User: The target is a peptidase from Alphaproteobacteria, possibly just one domain: MKRVVGALFAFSLIASSATAQTSIGPGERVQGVLNATDRTLADGSRYDCFTLLAAAGESVVITLRSTEFDAYLSITVGTDCTNPVALGTDDDSAGGNDAQIRMTLGQGPHSFRANAYRAGQGGRYELVVERR

The starting nanobody, numbered sequentially, is: QVQLQESGGGLVQAGGSLRLSCAASGNISSINFTGWYRQAPGKEREFVAGISSSGSTRYADSVKGRFTISRDNAKNTVYLQMNSLKPEDTAVYYCAVYQRISSRIAEYDFYWGQGTQVTVSS

This is the structural model for those sequences.
């Protein structure tokens, strides 16, 4: 279970349950780890899923940072971050191993895939969502 | 920048079919996703179906098996074939696109069309 610690919250709590669907909102950041217990895509790469329920016209900057693996970030509509129909992706716009997407979102649920670029890669990361 | 023109809406009996069209014009380079959304009276706008630049498709669960999204690249037009229509499909249907607006960084804008009314009577 990934825990969400947002700068806007008065307490440090995490949604329960064993699924990889962690909520994240604008102004929030999450510390996470990709490890052998995380699910993999068909290419063997490890990932975590995060869900944001977007307001109409919401404009965000999403950053996936890691010093331990090459970051790959994907956004899709709905709650399934493995859906191959991505709205946007990035593997290096923030330079080095970091990924960043700037996007205006349609209303409703969106899913972000915090992904290691290659199979076998993993480690600690930070996912940050900022309102533009 | 991108102009979207929807057409094909109208009144249809339950069980009937309609085909919506979304024609894109203006600066249409780097459109990576085109989708259909709908808004029923008193409800929030919701995703219906989408198609990527590679041709991969996605559907909301409520329309799977009844609706089909497709693209004609020569006409810069995306279609939504709606079969087995139900009264709960009544809504204004909007076309929308995500367009990558920078070659250097992953930056995307989102554009709506004006909408087309679909009314399904019982």
């Amino acid at each position: 279970m990934k825990r969400v610690v947002g700068a806007l919250f008065a307490f440090s709590l995490i949604a329960s349950s064993a699924t990889a669907q962690t909520s994240i909102g604008p102004g929030e950041r999450v510390q996470g780890v990709l490890n052998a217990t995380d699910r993999t895509l068909a290419d063997g790469s490890r990932y975590d899923c995060f869900t944001l329920l977007a307001a109409a016209g919401e404009s965000v900057v999403i950053t996936l940072r890691s010093t331990e693996f090459d970051a790959y970030l994907s956004i899709t509509v709905g709650t399934d971050c493995t859906n191959p129909v991505a709205l946007g992706t990035d593997d290096d716009s923030a330079g080095g191993n970091d990924a960043q997407i700037r996007m205006t979102l349609g209303q409703g649920p969106h899913s972000f895939r915090a992904n290691a670029y290659r199979a076998g890669q993993g480690g600690r990361y930070e996912l940050v969502v900022e309102r533009r | 920048q991108v102009q979207l023109q929807e057409s094909g809406g109208g009144l249809v009996q339950a069980g009937g079919s309609l085909r919506l069209s979304c024609a894109a014009s203006g600066n249409i380079s780097s459109i990576n996703f085109t989708g259909w959304y709908r808004q029923a009276p008193g409800k929030e706008r919701e995703f219906v179906a989408g198609i990527s630049s590679s041709g991969s498709t996605r559907y909301a669960d409520s329309v799977k098996g009844r609706f089909t999204i497709s693209r004609d690249n020569a006409k810069n037009t995306v279609y939504l074939q709606m079969n087995s229509l139900k009264p709960e499909d009544t809504a204004v249907y909007y076309c929308a696109v995500y367009q990558r607006i920078s070659s250097r960084i992953a930056e995307y804008d989102f554009y709506w069309g004006q909408g087309t009314q679909v009314t399904v009577s019982s």

Advisor: All structures and binding effects discussed here are computed predictions, not measurements.

User: The binder's CDR3 Tyr98 rests against target Leu87 and Met103 and hydrogen-bonds to the Gly106 backbone. Does Tyr98Leu improve binding?

Advisor: No, predicted binding is worse. Leucine keeps both hydrophobic contacts but cannot make that hydrogen bond, and binder Asn32 and Tyr108 lose hydrogen bonds too. The tyrosine probably helps seat the surrounding interface.

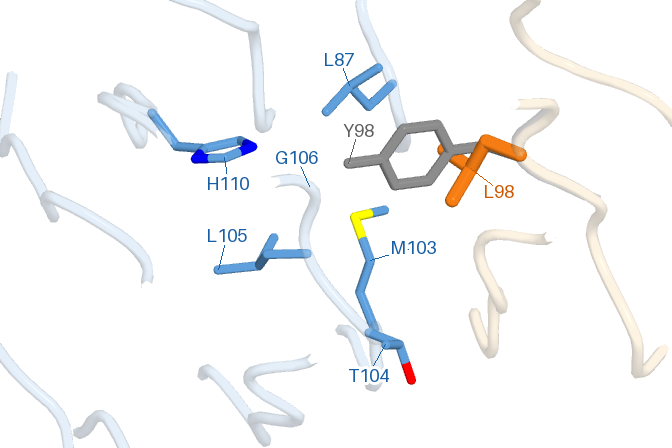
Tyr98Leu, with the old side chain gray, the new one orange, and target residues including Leu87, Met103 and Gly106 blue. Here and below, any dashes link polar atoms that lie close in one sampled model; the text follows the consensus of the predictions, so the two can differ.

User: Phe110 in CDR3 lies against target Thr104 and Gly106. True or false: Phe110Glu changes binding very little.

Advisor: False; modelled binding deteriorates. Glutamate only grazes target residues Thr104 through Gly106, suggesting that a charged group is a poor substitute for nonpolar packing here.

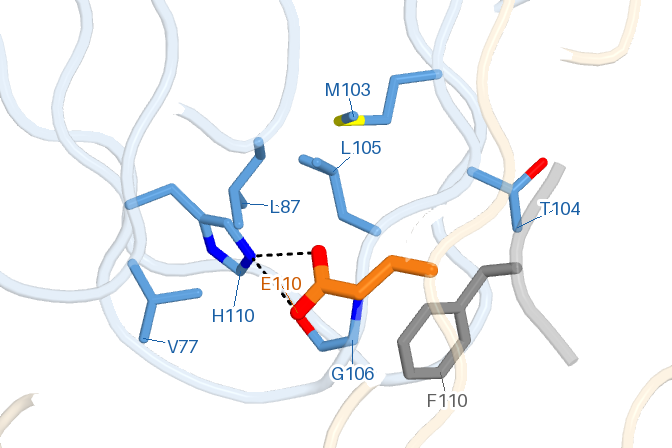
Phe110Glu beside target Thr104, Leu105 and Gly106.

User: Thr57 in CDR2 just brushes target Val85. What's the likely effect of Thr57Ser?

Advisor: Likely no real change in predicted binding. Serine makes the same glancing contact, so threonine's methyl group seems to add little.

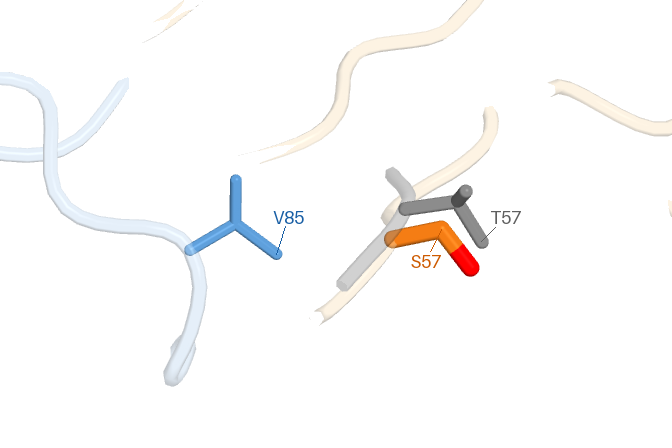
Thr57Ser near target Val85.

User: CDR3's Tyr108 contacts target Gly88, Ile101 and Met103, hydrogen-bonds to the Thr89 backbone, and pairs backbones with Arg102 and Thr104. In the model, does Tyr108Arg tighten or loosen the complex?

Advisor: It loosens the modelled complex greatly. This candidate cannot be placed reliably on the target, so its contacts are unknown. A charge is probably unwelcome on the hydrophobic patch that the ring covers.

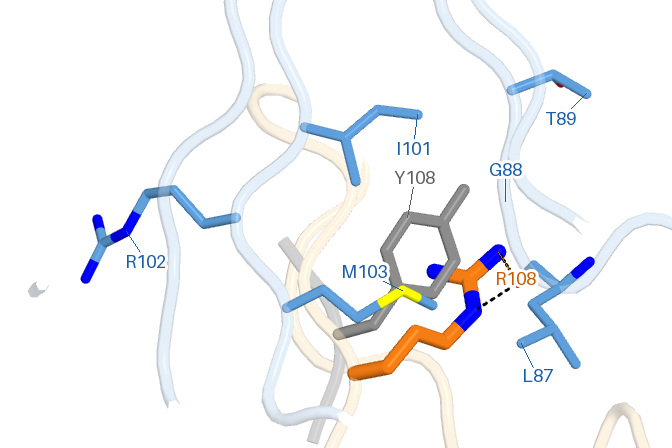
Tyr108Arg with target Gly88, Ile101 and Met103.

User: Ile105 in CDR3 grazes target Arg102. Does Ile105Thr make the nanobody bind better?

Advisor: No, predicted binding stays about the same. Threonine has no lasting target contact, and although some hydrogen bonds shift elsewhere, this side chain appears peripheral.

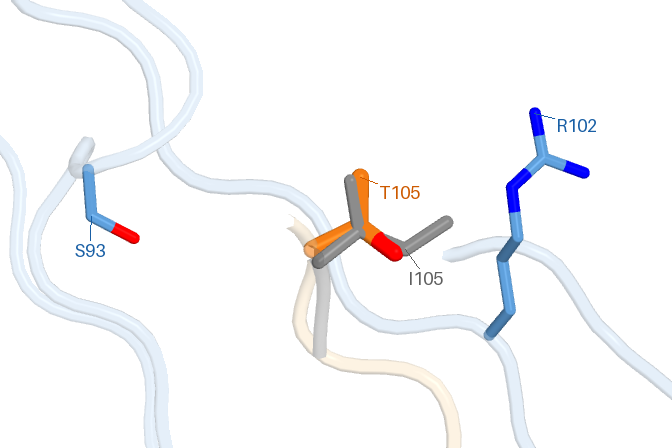
Ile105Thr near target Ser93 and Arg102.

User: Back to binder Tyr98, which meets target Leu87, Met103 and Gly106. True or false: compared with the baseline, Tyr98Arg changes binding very little.

Advisor: False; computed binding deteriorates sharply, and no dependable bound arrangement emerges. Together with the leucine result, this suggests the site favors an uncharged ring that offers both packing and a hydrogen bond.

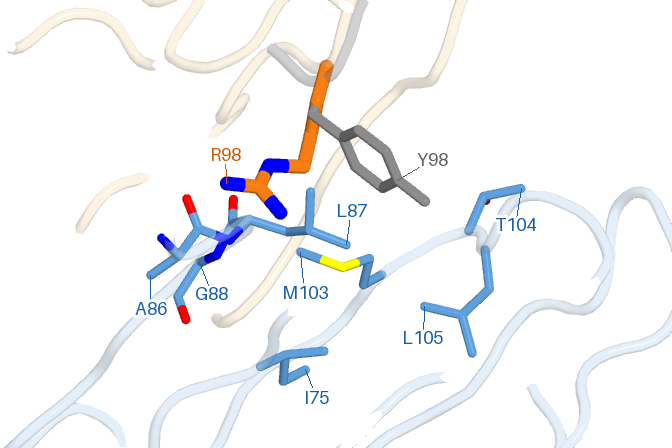
Tyr98Arg overlaid on the baseline's pose, with target Leu87, Met103 and Thr104.

User: Binder Tyr108 covers target Gly88, Ile101 and Met103 and bonds to the Thr89 backbone. What's the likely effect of Tyr108Phe?

Advisor: No real change is expected. Phenylalanine loses the bond to target Thr89 but preserves the packing and backbone pairing. The ring apparently matters more than the hydroxyl. The baseline keeps tyrosine.

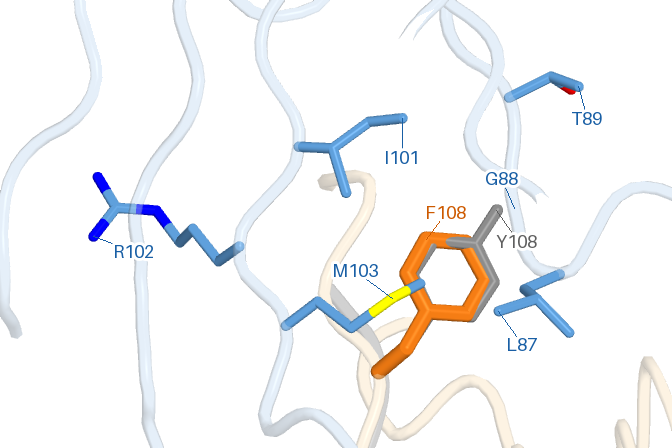
Tyr108Phe with target Gly88, Thr89, Ile101 and Met103.

User: Phe33 in CDR1 sits against target Val85 and Leu87. Does Phe33Ile tighten or loosen the modelled complex?

Advisor: It loosens it in the model. Isoleucine makes no persistent contact, and binder Asn32, Arg58 and Tyr98 lose hydrogen bonds, although Arg58 gains a salt bridge to target Asp80. Hydrophobicity without the ring's reach seems insufficient.

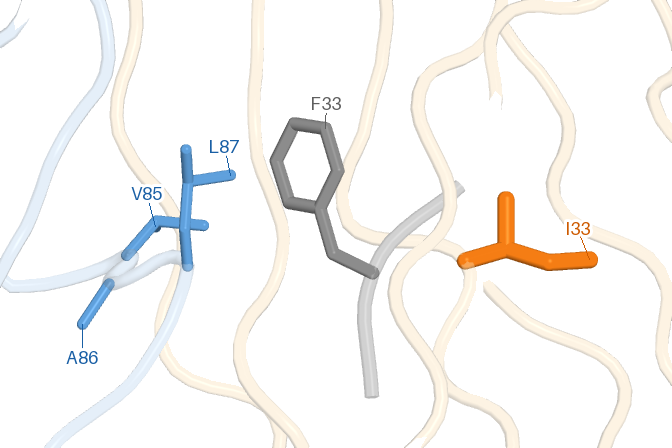
Phe33Ile beside target Val85, Ala86 and Leu87.

User: Ala106 in CDR3 nestles against target Asp90 and Ile101 and pairs backbones with Arg102. Does Ala106Met improve binding?

Advisor: No, it is predicted to bind worse. Methionine keeps those contacts, but binder Tyr108 loses its bond to target Thr89. The extra bulk may nudge the loop out of position.

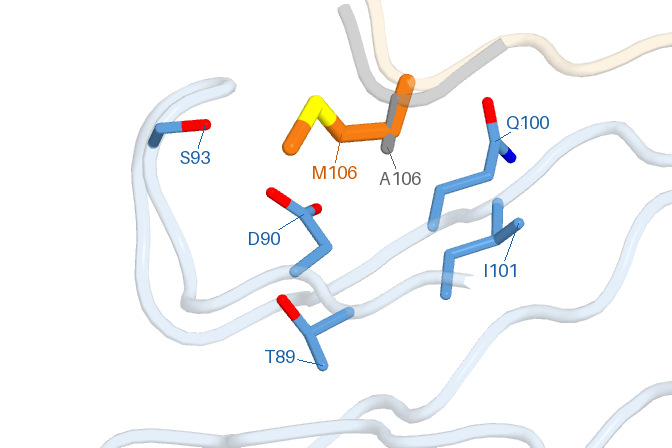
Ala106Met with target Thr89, Asp90 and Ile101.

User: Glu107 in CDR3 leans on target Arg102 and forms a salt bridge with Arg132. True or false: Glu107Arg makes little difference.

Advisor: False; predicted binding weakens. The contact with target Arg102 survives, but the salt bridge goes. Placing a positive charge beside these arginines probably adds repulsion.

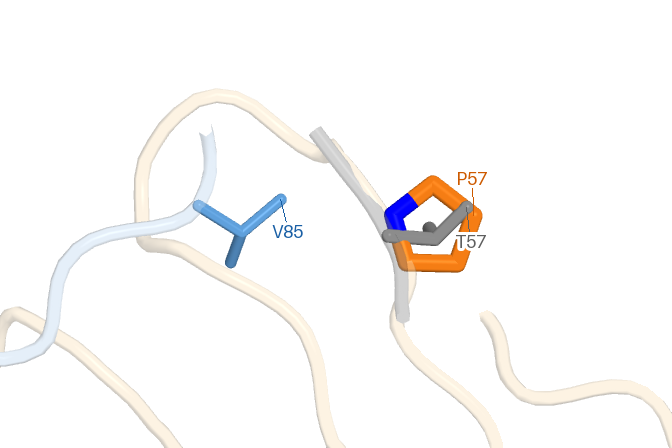
Thr57Pro near target Val85.

User: Taking that CDR2 site separately, binder Thr57 lightly touches target Val85. What's the likely effect of Thr57Pro?

Advisor: Likely no real change in the model. Proline also just skims target Val85. Since serine is tolerated too, this position seems to contribute little.

User: Asp109 in CDR3 makes marginal contact with target Thr104 and Arg132. Does Asp109Leu tighten or loosen the complex?

Advisor: Neither; predicted binding is about the same. Leucine finds no stable partner, and contacts with target Thr104 shift from binder Tyr108 to Tyr98. This acidic side chain appears dispensable.

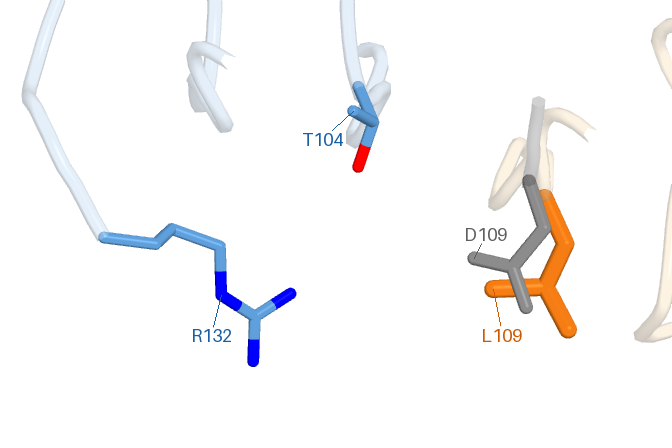
Asp109Leu near target Thr104 and Arg132.

User: How does that compare with the binder's Glu107Arg mutation?

Advisor: Both remove a negative charge, but Glu107Arg also breaks a salt bridge and reverses the charge, which may explain why it alone has a predicted cost.

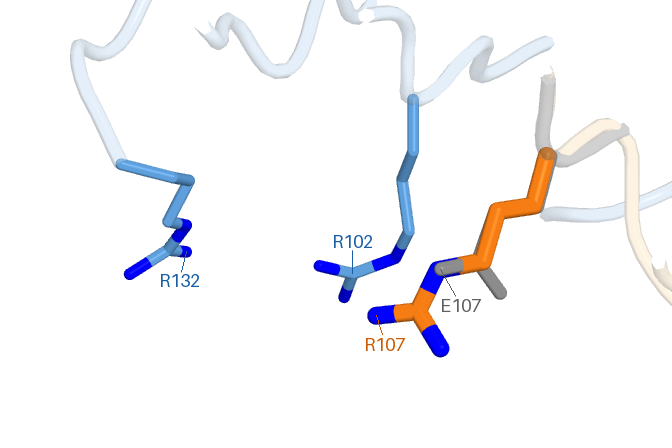
Glu107Arg with target Arg102 and Arg132.

User: Binder Ala106 meets target Asp90, Ile101 and the Arg102 backbone. Does Ala106Tyr make it bind better?

Advisor: No, predicted binding is far worse. Tyrosine retains those contacts and also reaches target Thr89 and Ser93. Touching more need not mean fitting better: the ring may crowd a tight space.

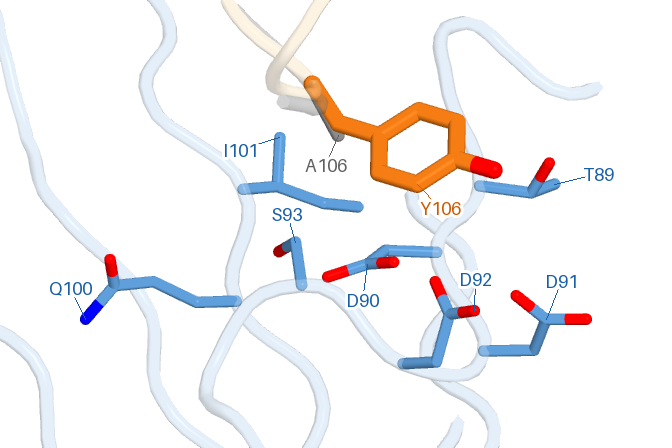
Ala106Tyr with target Thr89, Asp90, Ser93 and Ile101.

User: True or false: Ala106Val, at that same binder site against target Asp90 and Ile101, changes binding very little.

Advisor: False; modelled binding falls steeply. Local contacts remain, but binder Arg58 and Tyr108 lose hydrogen bonds to target Val77 and Thr89, respectively. Branching next to the backbone may be harder to accommodate than flexible methionine.

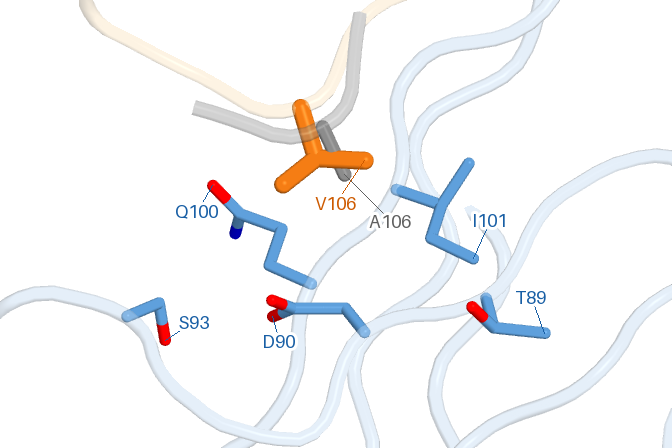
Ala106Val with target Thr89, Asp90 and Ile101.

User: Arg58 in CDR2 hydrogen-bonds to the target's Val77 backbone and lies along Asn83 and Val85. What's the likely effect of Arg58Asp?

Advisor: A large gain in binding is predicted, and this candidate becomes the baseline. Aspartate hydrogen-bonds to target Asn83 and still contacts Val85, which binder Ser52 now meets too. Binder Asn32 and Tyr98 gain bonds to the target backbone at Ala86 and Thr104, while binder Tyr108 and Phe110 lose their Thr104 contacts. The shorter side chain may let the loops settle more snugly, though charge could also contribute.

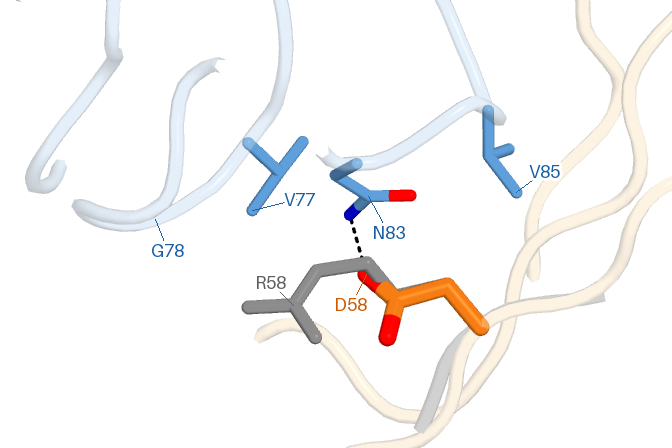
Arg58Asp with target Val77, Asn83 and Val85.

User: In this baseline, binder Phe110 rests on target Gly106. Does Phe110Leu tighten or loosen the complex?

Advisor: It tightens the modelled complex, and the mutation is kept. Leucine sits against target Thr104, and binder Tyr108 regains its backbone pairing with that residue. A smaller, still nonpolar side chain probably lets CDR3 lie better along the strand.

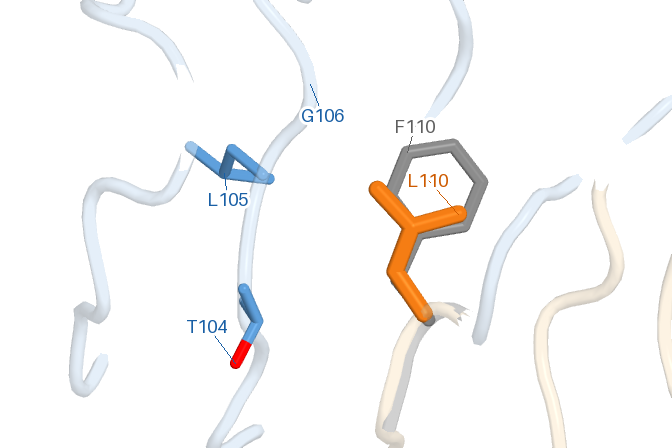
Phe110Leu beside target Thr104, Leu105 and Gly106.

User: Which candidate is best overall?

Advisor: The one carrying Arg58Asp and Phe110Leu, with a confidently modelled interface and far better predicted binding than the start: QVQLQESGGGLVQAGGSLRLSCAASGNISSINFTGWYRQAPGKEREFVAGISSSGSTDYADSVKGRFTISRDNAKNTVYLQMNSLKPEDTAVYYCAVYQRISSRIAEYDLYWGQGTQVTVSS

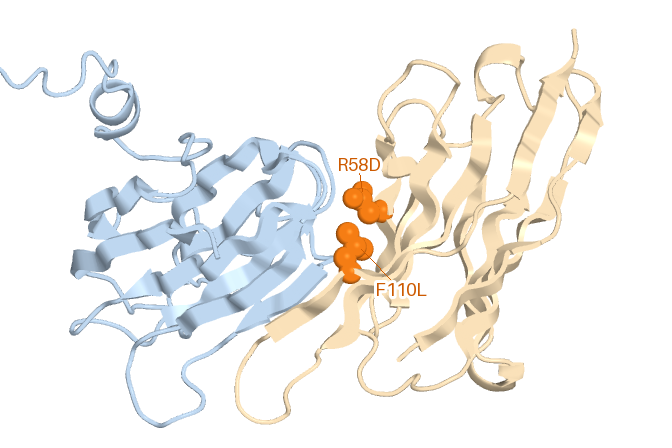
The final complex, with the target pale blue, the binder pale orange, and the Arg58Asp and Phe110Leu side chains as orange spheres.

User: What does this target want from a binder?

Advisor: The predictions favor a CDR3 that pairs backbones with target Arg102 and Thr104, plus aromatic rings over the hydrophobic surface of Val85, Leu87, Ile101 and Met103. On the binder, that means phenylalanine at 33, tyrosine at 98, and either at 108. They also favor small alanine at 106, aspartate at 58 facing target Asn83, and leucine at 110. Glutamate is preferred to arginine at 107, although its salt bridge is absent from the final model.

Binder positions 57, 105 and 109 tolerate the mutations tried. The predictions argue against extra bulk at 106, aliphatic replacements at 33 or 98, arginine at 98, 107 or 108, and glutamate at 110.